Q: What surface of the target does this binder cover?

A: The target is a dTTP/UTP pyrophosphatase from Bacteroidota. The binder, a nanobody, lies across a patch of helices and loops that mixes charged and aromatic side chains. All structures and binding outcomes here come from prediction, not measurement.

Q: The target sequence is: MTSNPNSLFNPLPTFPKLLLASKSPRRHQLLRDSGFDFELVEIDADENYPADLTPEEICTFLAEHKSQHHQSPIQEKILVTADTIVFINNRVLNKPANAQEAAEMLTALSNQTHTVYTGVCLRNDNQTHTFYDKTEVTFHPLTAAEIQHYIENFAPYDKAGSYGVQDWMGYIGVKGIQGCFYNVMGFPIAKFYRELTAFCQNQQSRKT

The starting nanobody is: EVQLVESGGGLVQAGGSLRLSCVASGITLEFSSLAWYRQPPGNERDWVATIGDDDPKYADSVKGRFTVSRDNAKNTLYLQMNSLEPEDTATYYCWDITNHIWGQGTLVTVSS

A model of the two together, with the target as the first chain:
Amino acid sequence: MTSNPNSLFNPLPTFPKLLLASKSPRRHQLLRDSGFDFELVEIDADENYPADLTPEEICTFLAEHKSQHHQSPIQEKILVTADTIVFINNRVLNKPANAQEAAEMLTALSNQTHTVYTGVCLRNDNQTHTFYDKTEVTFHPLTAAEIQHYIENFAPYDKAGSYGVQDWMGYIGVKGIQGCFYNVMGFPIAKFYRELTAFCQNQQSRKT
Amino acid sequence: EVQLVESGGGLVQAGGSLRLSCVASGITLEFSSLAWYRQPPGNERDWVATIGDDDPKYADSVKGRFTVSRDNAKNTLYLQMNSLEPEDTATYYCWDITNHIWGQGTLVTVSS
């Protein structure tokens, strides 16, 4: 607890060190800029999930699945895994394998509202907590020329749905967002902070 | 101030290997999506590989032969090129997608 009126305006609680199991540069940047202390760990997990899952269940399942593939002791730290999906017309849009797939995805998103879901799993040696956030994103109509320009000049192959909200497609193509902007970038940093705070307090209560 | 500097290009015989490096200064590569592009003589730049969120992605023409990786401690992006063919002759560019910064390029020439 840091709510001393004479503090140097450091609002973050003292959290355990995080182990971040994500290769996403966007997630790295968001956590670093928000002041979290973390180490990177590698996890090799497939991205398969059961049929019949809702989008909420897909992202939380995959976040948990990644977490379970970390077999080393976590000790005094908190393992963080995440998975982001883009959902439109009852289907998930993955990362495109090539330019043709990217164009097909952007065409499907054009002049439509889609939903971005991110599942996040927090784990220590005693407990696991998984949550998600969702954000609706609406695009203006996109022309074929705009789509082609984006793919050729921004290489969106590492992004679900073939776009980044923080880049040129976000500048000219996004009509509106309902929900957390950073969730669309790939990590719901505000909800994460609140859920992490509760996770640490729940751990403290159990020790009492 | 901010720059990307490629190195490791040169002349190599067909079937050979080269490892390209791209060293960043003024930025931290860990926070970027990164790509390699190449420009064959007299042609436009072509995408080669991207490394960012998950496993790297590759153009079909280089899959199985090229491997992109990064070393965050050295602030360096790598491209390991194996089984080189004369068609791989190009100037290779490092591209920081997030910050919109290109390197100067390094020439790779593959002789028959």

Numbering runs sequentially along each chain, without an antibody scheme. What does the binder change H100→Y do?

A: H100, in CDR3, rests against target F154. With tyrosine, predicted affinity is higher, and this becomes the working design. Y100 keeps that contact, reaches target Y171 and hydrogen-bonds to the backbone of W168. Its longer ring and hydroxyl probably outweigh the loss of binder D53's salt bridge to target K95.

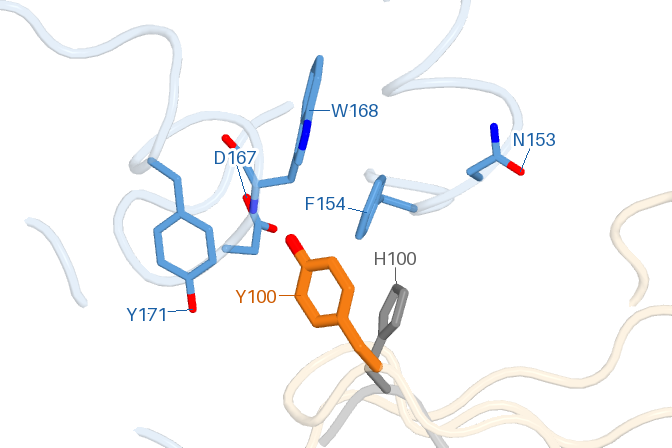
H100→Y, with the old side chain gray, the new one orange, and target F154, W168 and Y171 blue. These views use one predicted model apiece and draw its polar contacts as dashes; the discussion ignores those that don't recur across predictions.

Q: What about F31→Y/W95→R?

A: F31 in CDR1 lies against target H28 and Q29, and W95 in CDR3 against target F154. The pair comes out ahead in the prediction and is kept. Y31 retains the packing and adds a hydrogen bond to target R32, while R95 only grazes target N153 and F154. The new bond may help, but neither change can be credited alone.

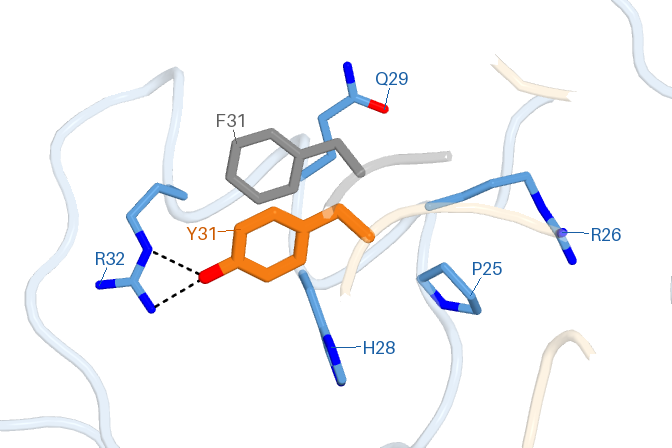
F31→Y beside target H28, Q29 and R32.

Q: And S32→I, next door?

A: This CDR1 serine just brushes target P25. The modelled interaction gets much weaker, so serine stays. Isoleucine makes no more contact, and binder Y100 loses its hydrogen bond to target W168. The branched side chain may disturb how the loops sit.

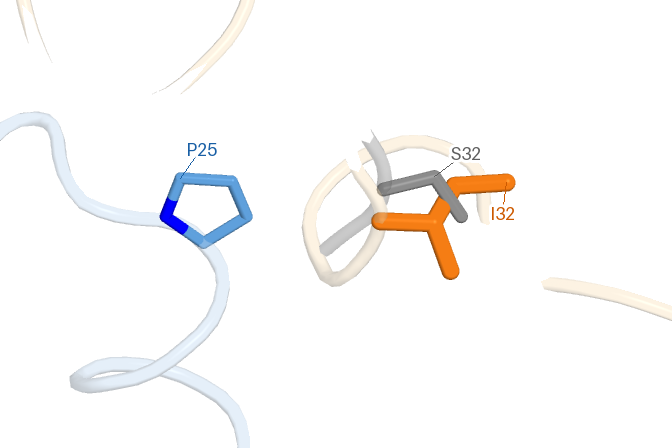
S32→I near target P25.

Q: How does G52→R fare?

A: G52, in CDR2, lightly touches target K23, P25 and D158. Arginine falls far behind in the prediction and is dropped. The binder can no longer be placed reliably, so crowding, or repulsion from nearby target lysines, is only a guess.

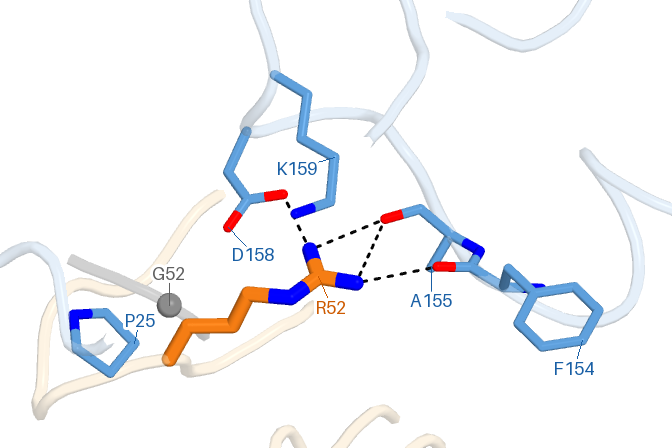
G52→R with target P25, D158 and K159.

Q: What happens with Y31→G/Y100→L?

A: Y31 engages target H28, Q29 and R32, while Y100 meets target F154 and the W168 backbone. Predicted affinity is far lower, and both tyrosines stay. G31 merely skims target P25, L100 keeps F154 without the hydrogen bond, and binder S33 loses its bond to target D158. Either missing tyrosine could contribute.

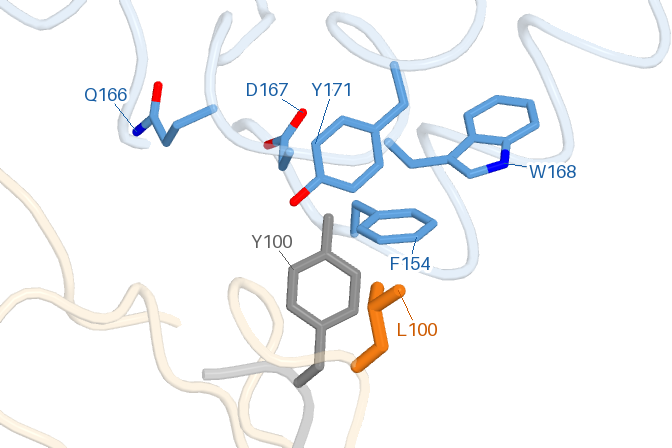
Y100→L beside target F154, W168 and Y171.

Q: What does D54→P do?

A: At this stage D54, in CDR2, has only a faint contact with target K23. Predicted binding is about the same, and the working design keeps aspartate. Proline grazes target K23, E47 and K95. Binder E30 and D53 gain hydrogen bonds to target H28 and S24 respectively, while binder Y37 leaves target E152, so the differences may cancel.

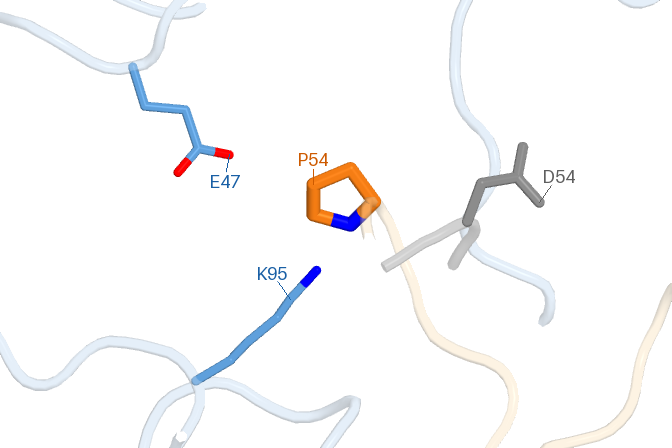
D54→P near target E47 and K95, with the old binder laid onto the new pose.

Q: And T50→F?

A: T50, also in CDR2, scarcely reaches target A155 and Y157. The prediction comes out roughly level, so the change is not adopted. Phenylalanine presses against target A155, Y157 and D158, but the binder shifts. Its Y31 gains target L40 but loses the bond to R32, and its D46 approaches the similarly charged target E152. These costs may offset the added packing.

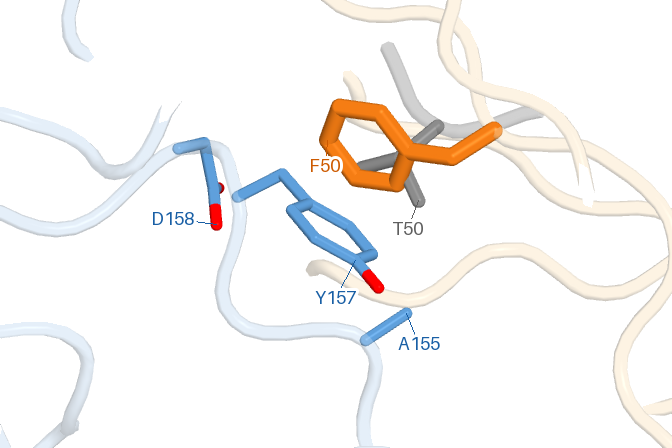
T50→F with target A155, Y157 and D158.

Q: What comes of G52→L?

A: The glycine sits at the edge of target K23, P25 and D158. Leucine is predicted to diminish binding sharply and is discarded. No dependable arrangement of the complex emerges. Since leucine is uncharged, its shared outcome with arginine suggests limited room or a need for glycine's flexible backbone.

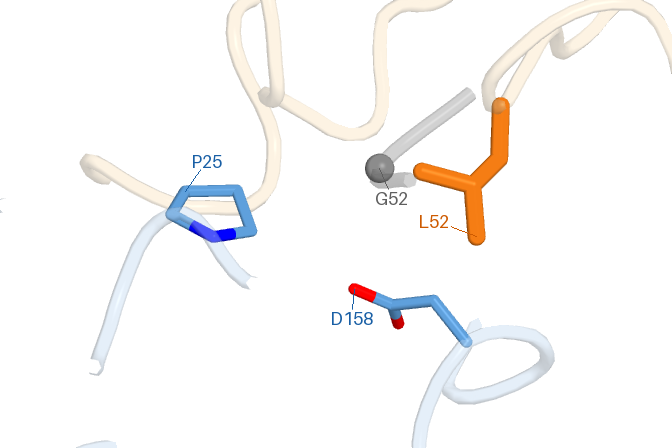
G52→L near target P25 and D158.

Q: How about Y31→L?

A: Y31 lies along target H28 and Q29 and hydrogen-bonds to R32. The modelled interaction gets weaker, so tyrosine remains. Leucine holds only target Q29, suggesting that hydrophobic bulk cannot replace the flat ring and its hydroxyl.

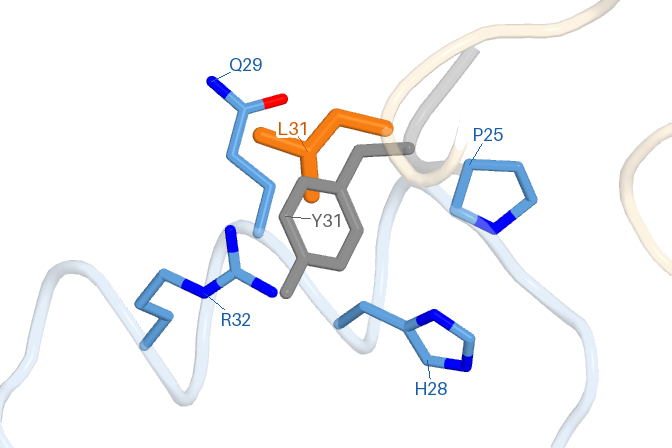
Y31→L beside target H28, Q29 and R32.

Q: What does the round with S33→A show?

A: S33, in CDR1, hydrogen-bonds to target D158. Alanine comes out behind in the prediction and is not kept. It has no lasting contact with the target, so this site seems to need a polar group.

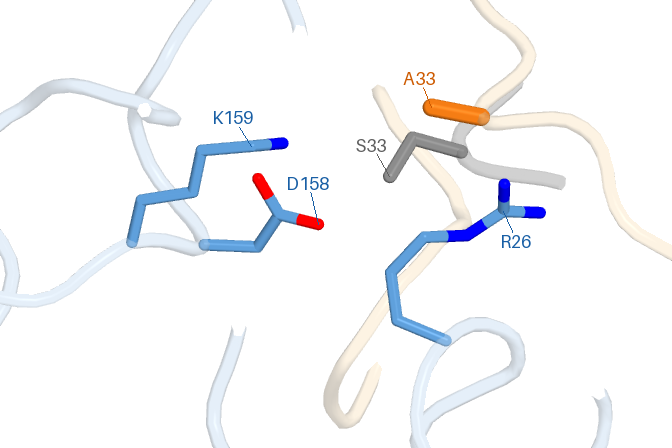
S33→A with target R26, D158 and K159.

Q: And G52→P/D54→N?

A: Both original residues brush target K23, and G52 also skims P25 and D158. Predicted affinity drops steeply, and neither change carries forward. P52 sits against target D158 and N54 against K23, but binder S33 loses its bond to D158. Proline's rigidity is a plausible cause, given the other results at 52, though this round does not isolate it.

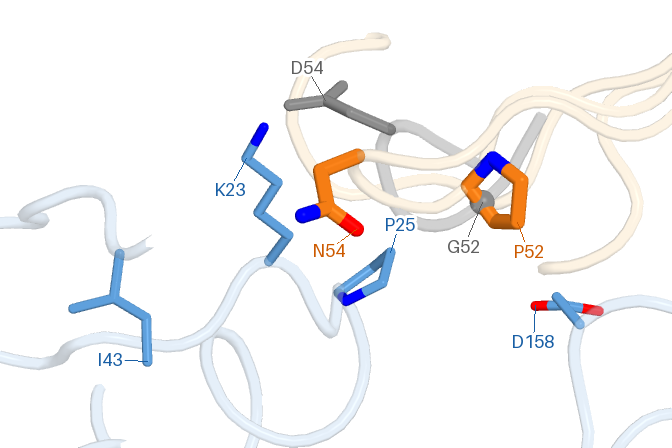
G52→P/D54→N near target K23, P25 and D158.

Q: What about D53→Y?

A: In the working design, this CDR2 aspartate makes only glancing contact with target K23, P25 and K95. The modelled interaction becomes far weaker, so D53 stays. The variant has no trustworthy placement, and the sparse old contacts do not explain the loss. A small acid may suit these lysine-rich surroundings better than a large ring.

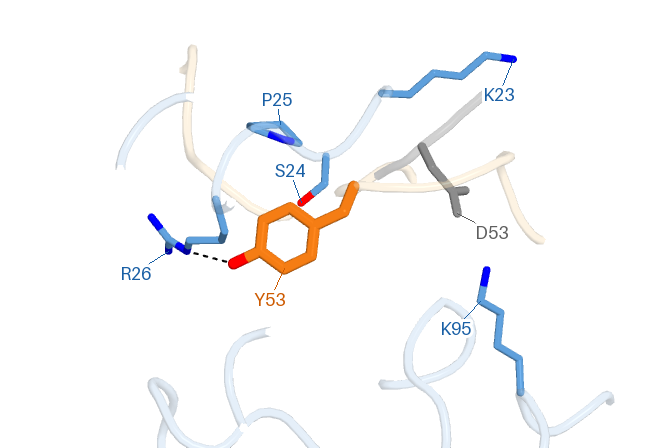
D53→Y with target K23, P25, R26 and K95.

Q: How does S33→D turn out?

A: Serine's partner is still target D158, through a hydrogen bond. Aspartate is predicted to boost binding and joins the working design. It forms salt bridges with target R26 and K159, which apparently outweigh sitting near the negative D158. The backbone of binder G52 now bonds to target D158, and binder E30 engages target H28.

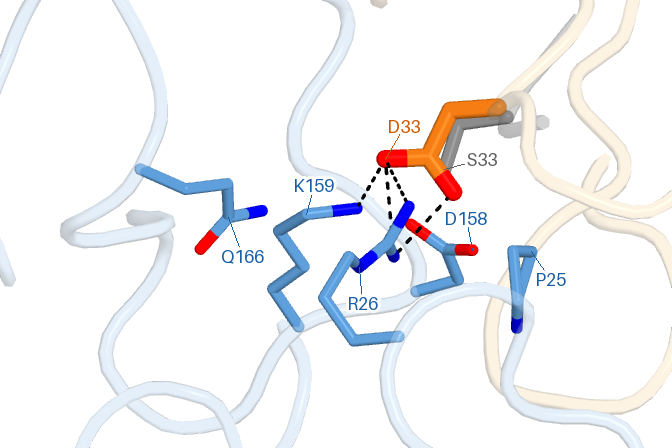
S33→D among target R26, D158 and K159.

Q: What happens with D54→W?

A: D54 now lies against target K95 and forms a salt bridge with it, despite the nearby acidic target E47. With tryptophan, predicted affinity is much lower, so aspartate is retained. W54 settles against target K23 instead, and binder D53 loses its hydrogen bond to target S24 and its salt bridge to K159. Losing charge and adding bulk probably disrupt this polar network.

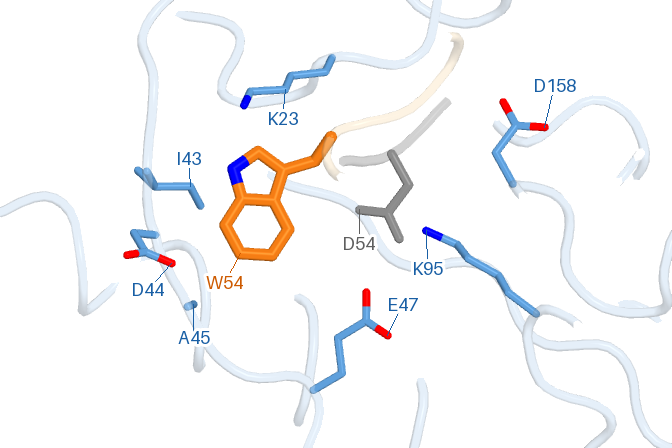
D54→W near target K23, E47 and K95.

Q: And T50→L?

A: Threonine is only just in contact with target A155 and D158. The modelled interaction gets stronger, and leucine is carried forward. It fits against target A155, Y157 and D158, although binder E30 lets go of target H28. Phenylalanine reaches the same residues but shifts the binder, so leucine's smaller, more adaptable shape may fill the space better. The comparison is imperfect, because D33 is now present.

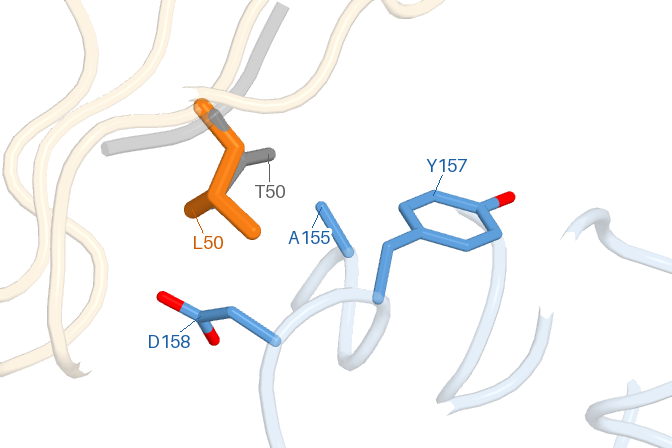
T50→L with target A155, Y157 and D158.

Q: What does L50→S/D54→M do?

A: L50 covers target A155, Y157 and D158, while D54 pairs with target K95. The variant comes out far behind in the prediction and is set aside. S50 hardly reaches target A155, and M54 touches K95 and D158 with no charge to pair. Binder D53 also loses its salt bridge to target K159. Lost packing and lost charge pairing may both matter.

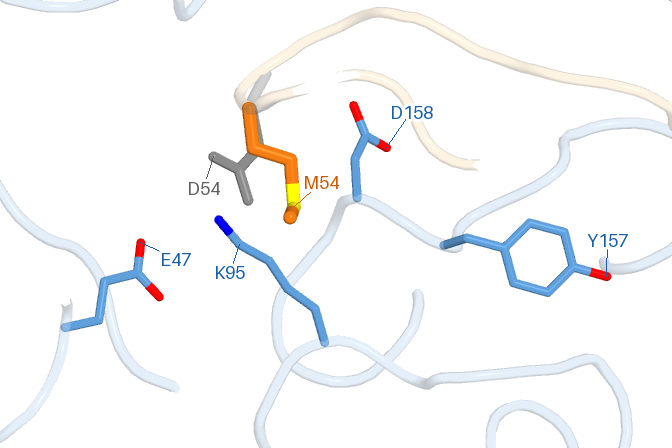
D54→M beside target E47, K95, Y157 and D158.

Q: Which design is best overall?

A: The one carrying F31→Y/S33→D/T50→L/W95→R/H100→Y. Its predicted affinity is far higher than the starting nanobody's, and its interface is modelled with confidence.

Its sequence is: EVQLVESGGGLVQAGGSLRLSCVASGITLEYSDLAWYRQPPGNERDWVALIGDDDPKYADSVKGRFTVSRDNAKNTLYLQMNSLEPEDTATYYCRDITNYIWGQGTLVTVSS

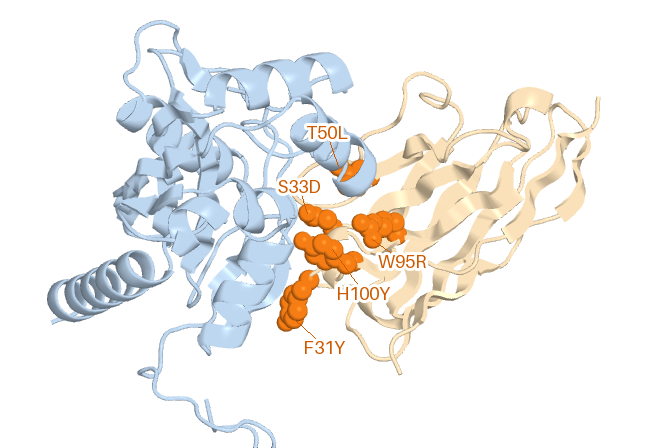
The final complex, with the target pale blue, the binder pale orange and the changed side chains as orange spheres.

Q: So what does this target want from a binder?

A: The predictions favor tyrosine at binder position 31, against target H28, Q29 and R32, and at 100, where the ring meets target F154 and Y171 and a hydrogen bond reaches the W168 backbone. At 50 they favor a medium-sized hydrophobic side chain over target A155 and Y157, alongside the binder's framework W47.

They also favor aspartates facing the target's basic residues: binder D33 and D53 pair with target R26 and K159, and binder D54 with target K95. Binder D55 pairs with target K23 and binder R95 bonds to the backbone of target N153, but their individual worth is untested.

The changes to avoid, by these predictions, are replacing binder G52, adding bulk at 32, removing the polar group at 33, giving up the tyrosines, and putting large aromatic side chains at 53 or 54. Light contact with the target does not mean a position is free to change.